The target is a glycoside hydrolase from Mycobacteriaceae.

Target sequence: MVALSSPTAQYRSVPADDGLRLAASRSMHRTLDAALPTTVGSETGMQVKTILVARAVSAIFPEIQRIGGVRPDALRWHPDGLAVDVMIPDYNSPEGIALGDAIVAFALSNAERLGVAHVIWRQTMYPTHGAPHGMTDLGSDNANHYNHVHIATLGGGYPAGPVYLG

Starting minibinder: GEEEKKAKEKKLASQKMLDFEIIFIESFNEMVRKGIEPDEKFLEKAIEEAEKFLDEKVKSEELKKELREKQTKKFEKLFESMMKEAKQ

A model of the two together, with the target as the first chain:
């Protein structure tokens, strides 16, 4: 930890944005009004709060190269645009684990403003209210969420216009 | 072949059981947030829904028995720990 412990957001004079304040020393790399970069993922089919979560994670955690969104699933979260899979590079390395932990902390600390419903990371379900709970072992890193952080949201409806953190 | 079909069935069924765990946790916490105390009927309904899925969608009797036992024990453990947490 070097002399960079000061929040970078203070240097950029970014208005008080709860999504940035709890990113712990990280500076925002893109505005939250800008669409998710197509090299990272697609907002197609995502509800408003899910879009905001995806954008916030991408803007604050530049290590993230892929964020999955809408996909077929047995439950409504991903098909209804209510969840993202934040893929973690080198997910079993100390750096990967720390990155996933930081994303979990960010999502939970901003849950009310971003509309987070729950987070799943490394075989653990983190509700926004109550204690985290270990989940049943499903026999693979992907199924146990070791290679990604799953963030579910309260949705907020599908966008009819520009999406912003409000 | 037959082993590949069993492995695919196990993967799909196991993922659905995980989804039931998520629903269990969120539904429990939502009831508590609304001032409704979850009880044994809540637990029984969760077990019944998972058993209904297994009876309808899982052909392998060995897999069905395995998943039923694991899921029931998991729900009971979750219920016990979450009830204790809610009373603190």
């Amino acid at each position: 930890m070097v002399a960079l412990s000061s929040p970078t957001a203070q240097y950029r004079s970014v208005p008080a944005d709860d999504g940035l304040r709890l990113a712990a020393s990280r500076s925002m790399h893109r505005t939250l009004d800008a669409a998710l970069p197509t090299t990272v993922g697609s907002e197609t089919g995502m509800q408003v709060k899910t879009i905001l979560v995806a954008r916030a994670v991408s803007a604050i955690f530049p290590e993230i190269q892929r964020i999955g969104g809408v996909r077929p699933d047995a439950l409504r979260w991903h098909p209804d645009g209510l969840a993202v899979d934040v893929m973690i590079p080198d997910y079993n390395s100390p750096e990967g684990i720390a990155l996933g932990d930081a994303i979990v902390a960010f999502a939970l600390s901003n849950a009310e403003r971003l509309g987070v419903a729950h987070v799943i990371w490394r075989q653990t379900m983190y509700p926004t209210h109550g204690a985290p709970h270990g989940m049943t072992d499903l026999g693979s890193d992907n199924a146990n969420h070791y290679n990604h952080v799953h963030i579910a949201t309260l949705g907020g409806g599908y966008p009819a216009g520009p999406v912003y953190l409000g | 072949g037959e082993e590949e079909k069993k492995a695919k069935e196990k993967k799909l069924a196991s993922q659905k059981m995980l989804d039931f765990e998520i629903i269990f946790i969120e539904s429990f916490n939502e009831m508590v947030r609304k001032g409704i105390e979850p009880d044994e009927k809540f637990l029984e309904k969760a077990i019944e829904e998972a058993e209904k899925f297994l009876d309808e969608k899982v052909k392998s009797e060995e897999l069905k028995k395995e998943l039923r036992e694991k899921q029931t024990k998991k729900f009971e453990k979750l219920f016990e720990s979450m009830m204790k947490e809610a009373k603190q």

All structures and binding effects described here are predicted by computation, and none is measured in a laboratory.

## Variant 1: Q15H and E26I

With Q15H and E26I, the modelled interaction gets much weaker, and the binder has no reliable placement. In the starting design, Glu26 on the binder's first helix hydrogen bonds to the target's His118 and lies against Met125, while Gln15 only grazes the target. Isoleucine cannot make that bond, a plausible cause, although Q15H may contribute. The starting design remains the template.

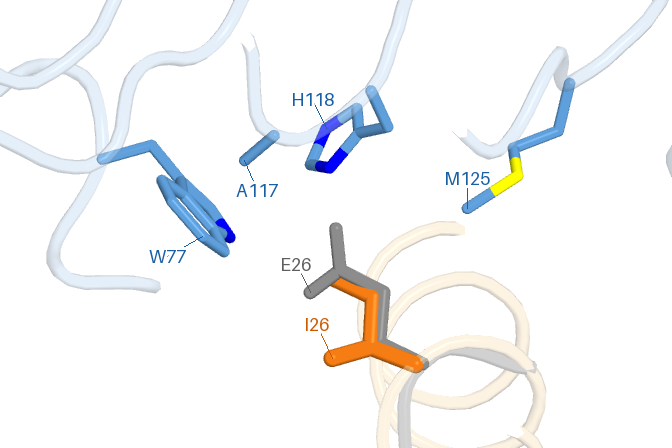
E26I is overlaid on the earlier pose near the target's Trp77, His118 and Met125, with the old side chain gray, the new one orange and target residues blue. The close-ups each come from a single predicted structure, whose polar contacts are dashed; some don't hold up in repeat predictions, and the text doesn't count them.

## Variant 2: L67F and S81E

L67F and S81E, both on the binder's third helix, make the modelled interaction stronger. Ser81 hardly reaches the target's His133, whereas the longer glutamate hydrogen bonds to it. Binder position 67 has no consistent target contact as leucine or phenylalanine, so the new bond is the likelier explanation. Both mutations enter the template.

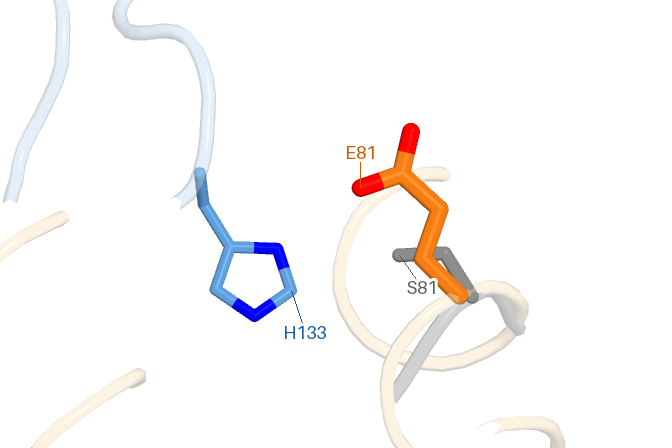
S81E is shown beside the target's His133, with the old binder overlaid on the new pose.

## Variant 3: I22S and I25M

The modelled interaction weakens sharply with I22S and I25M, and no dependable complex emerges. In the template, the binder's Ile22 rests on the target's His118, Ile120 and Met125, and its Ile25 covers Met125, Pro127 and His133. Small, polar serine probably leaves this largely nonpolar surface uncovered, and flexible methionine may fit less snugly than isoleucine. The template is unchanged.

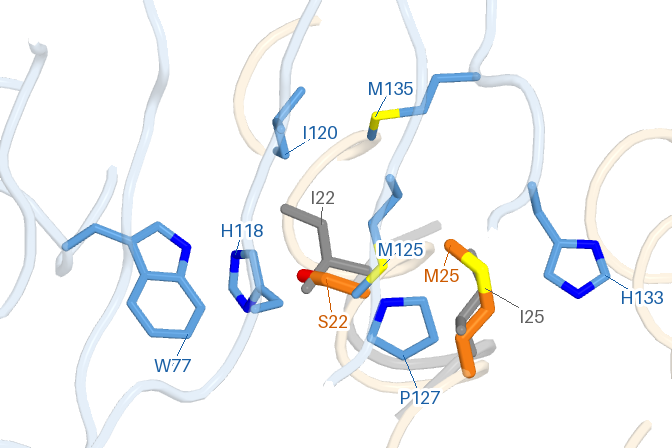
I22S and I25M appear with target residues including His118, Ile120, Met125 and Pro127.

## Variant 4: E21S and L78F

Combining E21S with L78F gives a far weaker modelled interaction, with the binder's position uncertain. The binder's Glu21 hydrogen bonds to both the backbone and side chain of Thr136 in a target loop, and its Leu78 leans on the target's His133. Serine is probably too short to keep those bonds, and phenylalanine may crowd the histidine. Neither mutation is kept.

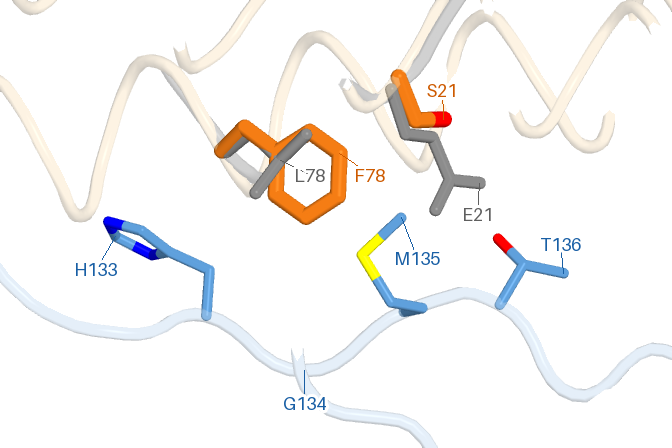
E21S and L78F are overlaid on the earlier pose beside the target's His133 to Thr136.

## Variant 5: L18A and R33H

L18A with R33H makes the modelled interaction weaker. The binder's Leu18 touches the target's Met135 and Leu138, but alanine keeps only Leu138. Further along the first helix, Arg33 lies against the target's His129, which the shorter histidine merely brushes. Other contacts are both gained and lost. Reduced coverage at either position could explain the decline, and the template stays.

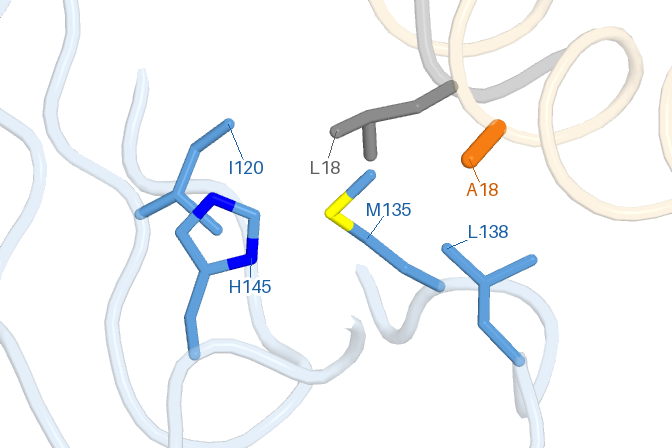
L18A is shown with the target's Ile120, Met135, Leu138 and His145.

## Variant 6: E26D and L78Q

Under E26D and L78Q, the modelled interaction becomes much weaker. The binder's Asp26 still hydrogen bonds to the target's His118 and gains a salt bridge to Arg76 and contact with Trp77, but it leaves Met125. Gln78 gives up the leucine's contact with the target's His133. The binder's Ile22 also loses His118, and its Asn29 loses a bond to the His129 backbone.

The shorter acid may draw the helix toward the target's Trp77 at the expense of these contacts, or the loss of Leu78 may dominate. Either way, a new salt bridge does not guarantee a better design, and the pair is dropped.

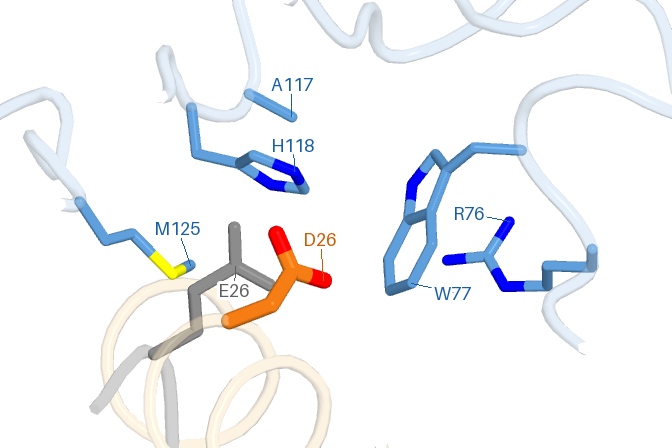
E26D appears with the target's Arg76, Trp77, His118 and Met125.

## Variant 7: Q15A and N29Y

The modelled interaction grows stronger with Q15A and N29Y. The binder's Asn29 offers a hydrogen bond to the backbone of the target's His129. Tyrosine instead spreads across Pro127, His129, Gly130 and His133, and hydrogen bonds to His133 and the Ala131 backbone. A broad ring tipped with a hydroxyl seems well suited to this loop, which offers both surface and polar partners. Ala15 only skims the target's Ala74 and Leu75, so tyrosine probably supplies most of the gain. This variant becomes the template.

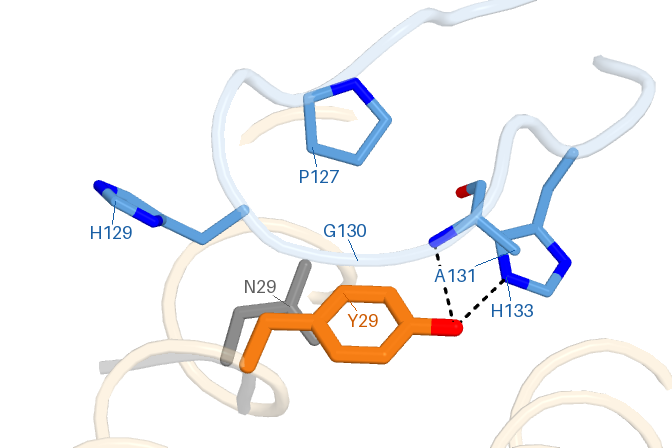
N29Y is shown with the target's Pro127, His129, Gly130, Ala131 and His133.

## Variant 8: S14A and D19Y

S14A and D19Y together strengthen the modelled interaction. The binder's Asp19 touches the target's Leu75, while tyrosine reaches Trp77 as well, and the binder's Ile22 also gains contact with Trp77. An aromatic ring plausibly suits these hydrophobic residues better than a carboxylate. Binder position 14 grazes the target's Leu138 before and after, though alanine may help stabilize the helix. Both mutations are carried forward.

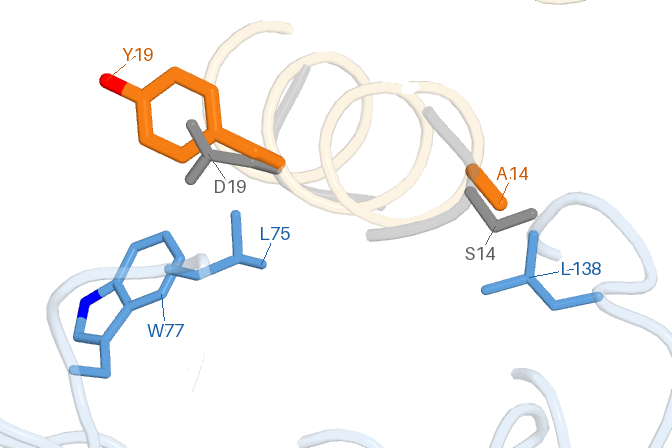
D19Y and S14A appear with the target's Leu75, Trp77 and Leu138.

## Variant 9: Y19E and K77R

Y19E plus K77R leaves the modelled interaction far weaker. The binder's Glu19 still touches the target's Leu75 and Trp77, but the binder shifts, so that its Met17 loses the target's Thr136 and its Leu18 loses His145. Binder position 77 makes no lasting target contact as lysine or arginine. As with aspartate earlier, an acid appears to suit this hydrophobic spot less well than tyrosine, which the template retains.

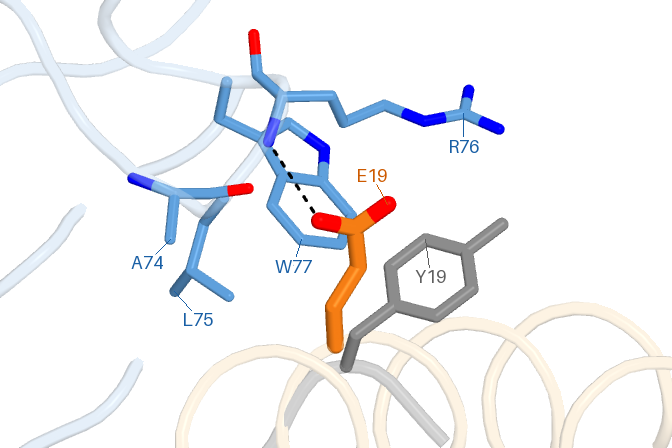
Y19E is shown beside the target's Ala74 to Trp77.

## Variant 10: A14W and E81Y

A large drop in the modelled interaction follows A14W and E81Y, and the binder cannot be placed reliably. Its Ala14 sits just within reach of the target's Leu138, and its Glu81 hydrogen bonds to His133. Tryptophan may be too bulky at the first site, or tyrosine may fail to reproduce the bond at the second. The template stands.

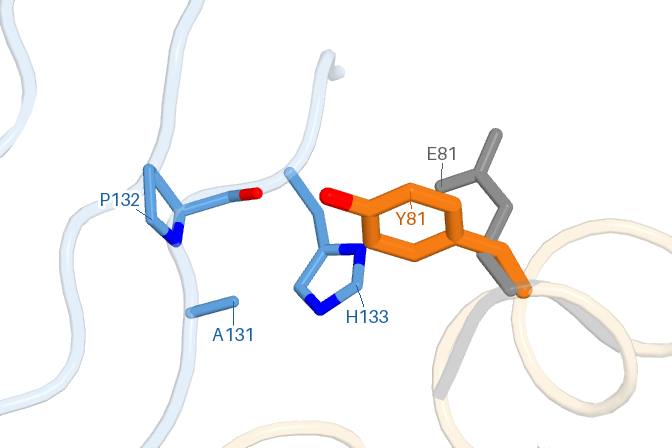
E81Y is overlaid on the earlier pose beside the target's Ala131, Pro132 and His133.

## Variant 11: L18E and K74N

With L18E and K74N, the modelled interaction is essentially unchanged. The binder's Leu18 contacts the target's Leu75, Met135, Leu138 and His145, whereas glutamate keeps Leu138 and hydrogen bonds to His145. The binder's Lys74 bonds to the target's Gly134 backbone and lies along Met135, while asparagine bonds to Thr136, which the binder's Lys70 now touches too. The new contacts seem to offset the lost ones, and the template is not replaced.

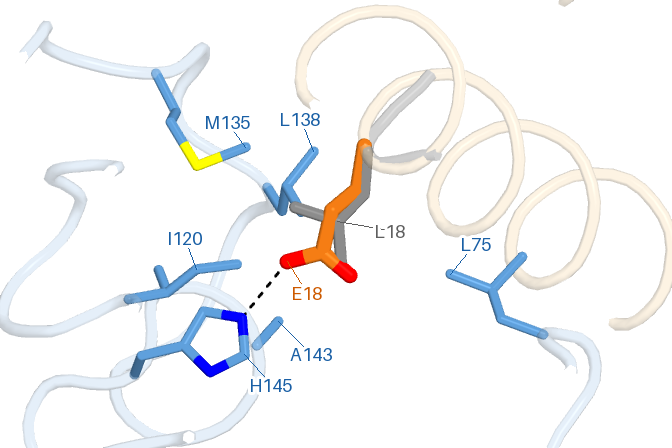
L18E appears with the target's Leu75, Met135, Leu138 and His145.

## Variant 12: A14M and E26A

A14M and E26A weaken the modelled interaction greatly, leaving no trustworthy binding arrangement. Alanine at binder position 26 cannot hydrogen bond to the target's His118 and offers little surface to Met125. That is the more obvious loss, but methionine, like tryptophan before it, also adds bulk at binder position 14 near the target's Leu138. Neither is adopted.

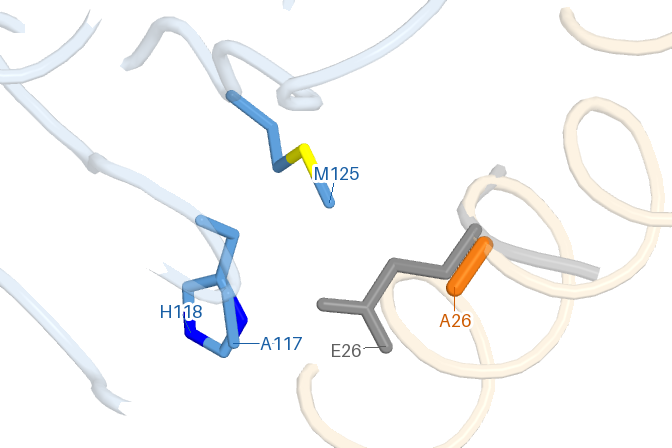
E26A is overlaid on the earlier pose with the target's Ala117, His118 and Met125.

## Variant 13: Y19H and E26L

For Y19H with E26L, the modelled interaction is much weaker and the docking is unresolved. Leucine is close to glutamate in size but has no polar group for the target's His118, which suggests that filling the space is not enough. Histidine also offers the target's Leu75 and Trp77 a smaller, more polar ring than the binder's Tyr19, so the cost may be shared. The template carries on.

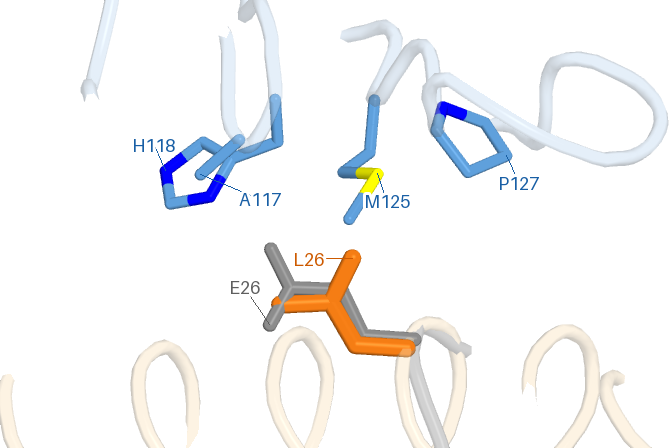
E26L is overlaid on the earlier pose near the target's His118, Met125 and Pro127.

## Variant 14: I22M and E26V

I22M and E26V produce a far weaker modelled interaction. The binder lands elsewhere on the target: its Met22 meets a patch including Leu32, Phe106 and Leu114, and its Val26 meets Thr31, Leu32 and Ile60. Both have left the target's His118 and Met125. The new contacts probably reflect loss of the original fit more than a useful second site, and the variant is set aside.

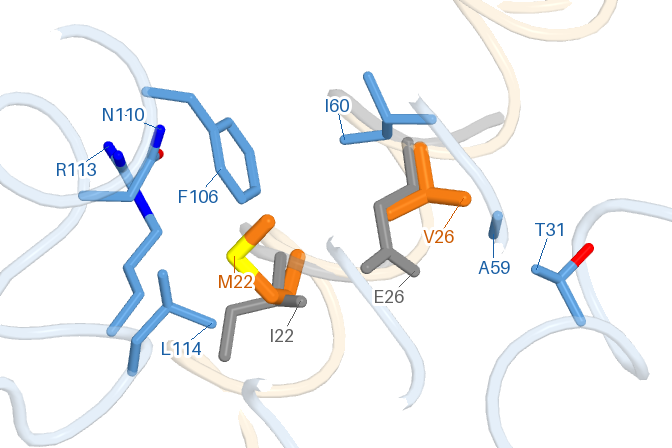
I22M and E26V appear near the target's Thr31, Ile60, Phe106 and Leu114, with the old binder overlaid on the new pose.

## Variant 15: E26N and R33H

The modelled interaction falls steeply with E26N and R33H, and no convincing placement remains. Asparagine can hydrogen bond, but it lacks the reach and charge that the binder's Glu26 presents to the target's His118. R33H, which loosens contact with the target's His129 in variant 5, may add to the loss. The template keeps its glutamate and arginine.

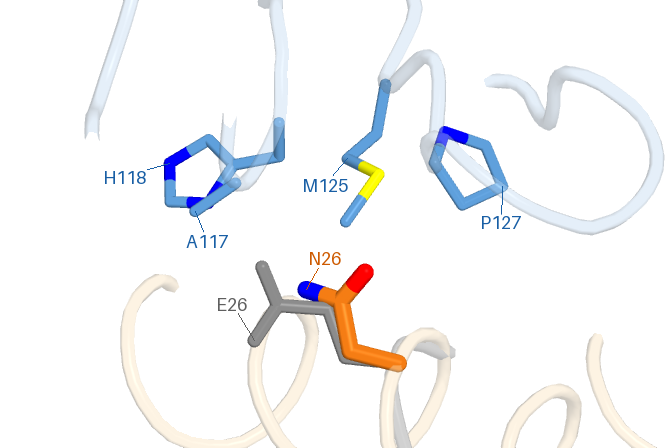
E26N is overlaid on the earlier pose beside the target's Ala117, His118, Met125 and Pro127.

## Variant 16: I25K and Y29H

Pairing I25K with Y29H makes the modelled interaction much weaker, with the binder's location in doubt. Lysine brings a charge to where the binder's Ile25 covers the target's Met125, Pro127 and His133. Histidine is shorter than the binder's Tyr29 and probably cannot span the adjoining loop to bond with both Ala131 and His133. Neither mutation goes forward.

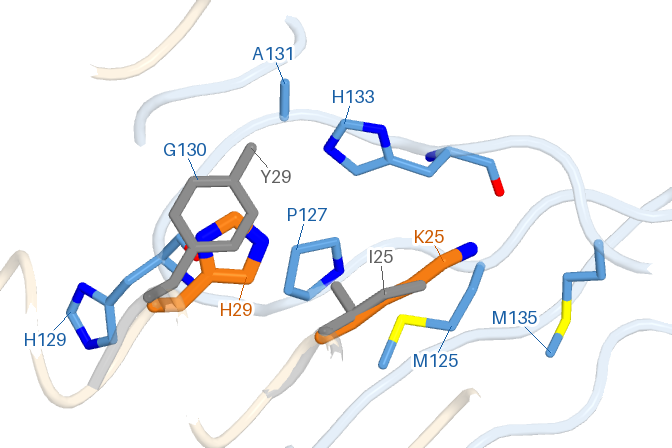
Y29H and I25K are overlaid on the earlier pose near the target's Met125, Pro127, His129 and His133.

## Variant 17: Y29R and K74P

Y29R and K74P leave the modelled interaction greatly weakened and the complex poorly defined. Flexible, charged arginine may not match the fit of the binder's Tyr29 against the target loop. Proline cannot make the bond from the binder's Lys74 to the target's Gly134 backbone, and it is likely to distort the third helix. The template is retained.

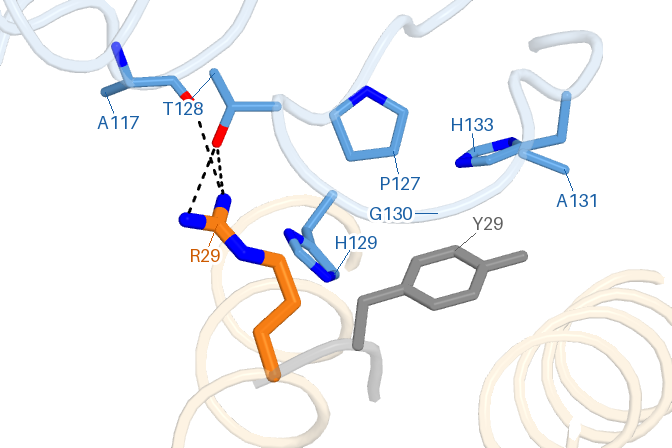
Y29R is shown with target residues including Pro127, His129, Ala131 and His133.

## The resulting design

The best design is variant 8, which carries S14A, Q15A, D19Y, N29Y, L67F and S81E. Its modelled interaction is far stronger than that of the starting design, and its interface is predicted with confidence.

Final sequence: GEEEKKAKEKKLAAAKMLYFEIIFIESFYEMVRKGIEPDEKFLEKAIEEAEKFLDEKVKSEELKKEFREKQTKKFEKLFEEMMKEAKQ

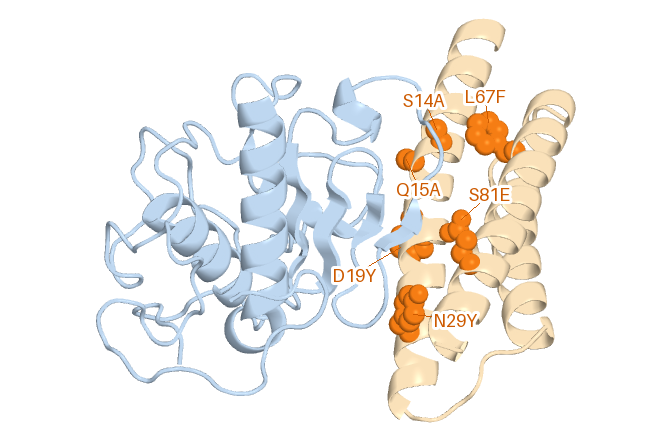
The whole final complex shows the target in pale blue and the binder in pale orange, with side chains that differ from the start as orange spheres.

## What this target wants

Because mutations come in pairs, each preference is an inference. The predictions favor a first helix that lays branched hydrophobic residues, Ile22 and Ile25, across the target's Ile120, Met125 and Pro127. Tyrosines flank them: the binder's Tyr19 covers the target's Leu75 and Trp77, and its Tyr29 both covers and hydrogen bonds to the region from Pro127 to His133.

Long acidic side chains supply the favored polar contacts, with the binder's Glu21 reaching the target's Thr136, Glu26 reaching His118 and Glu81 reaching His133. The binder's Leu78 and Met82 rest against that same His133, and its Arg33 against His129. Binder positions 18 and 74 look more adaptable, since glutamate and asparagine together match leucine and lysine.

The predictions argue most consistently against replacing the binder's Glu26, as every variant that does so fares far worse, even with aspartate. They also discourage bulk at binder position 14, an acid at 19, small or charged residues in place of the central isoleucines, and proline within the third helix.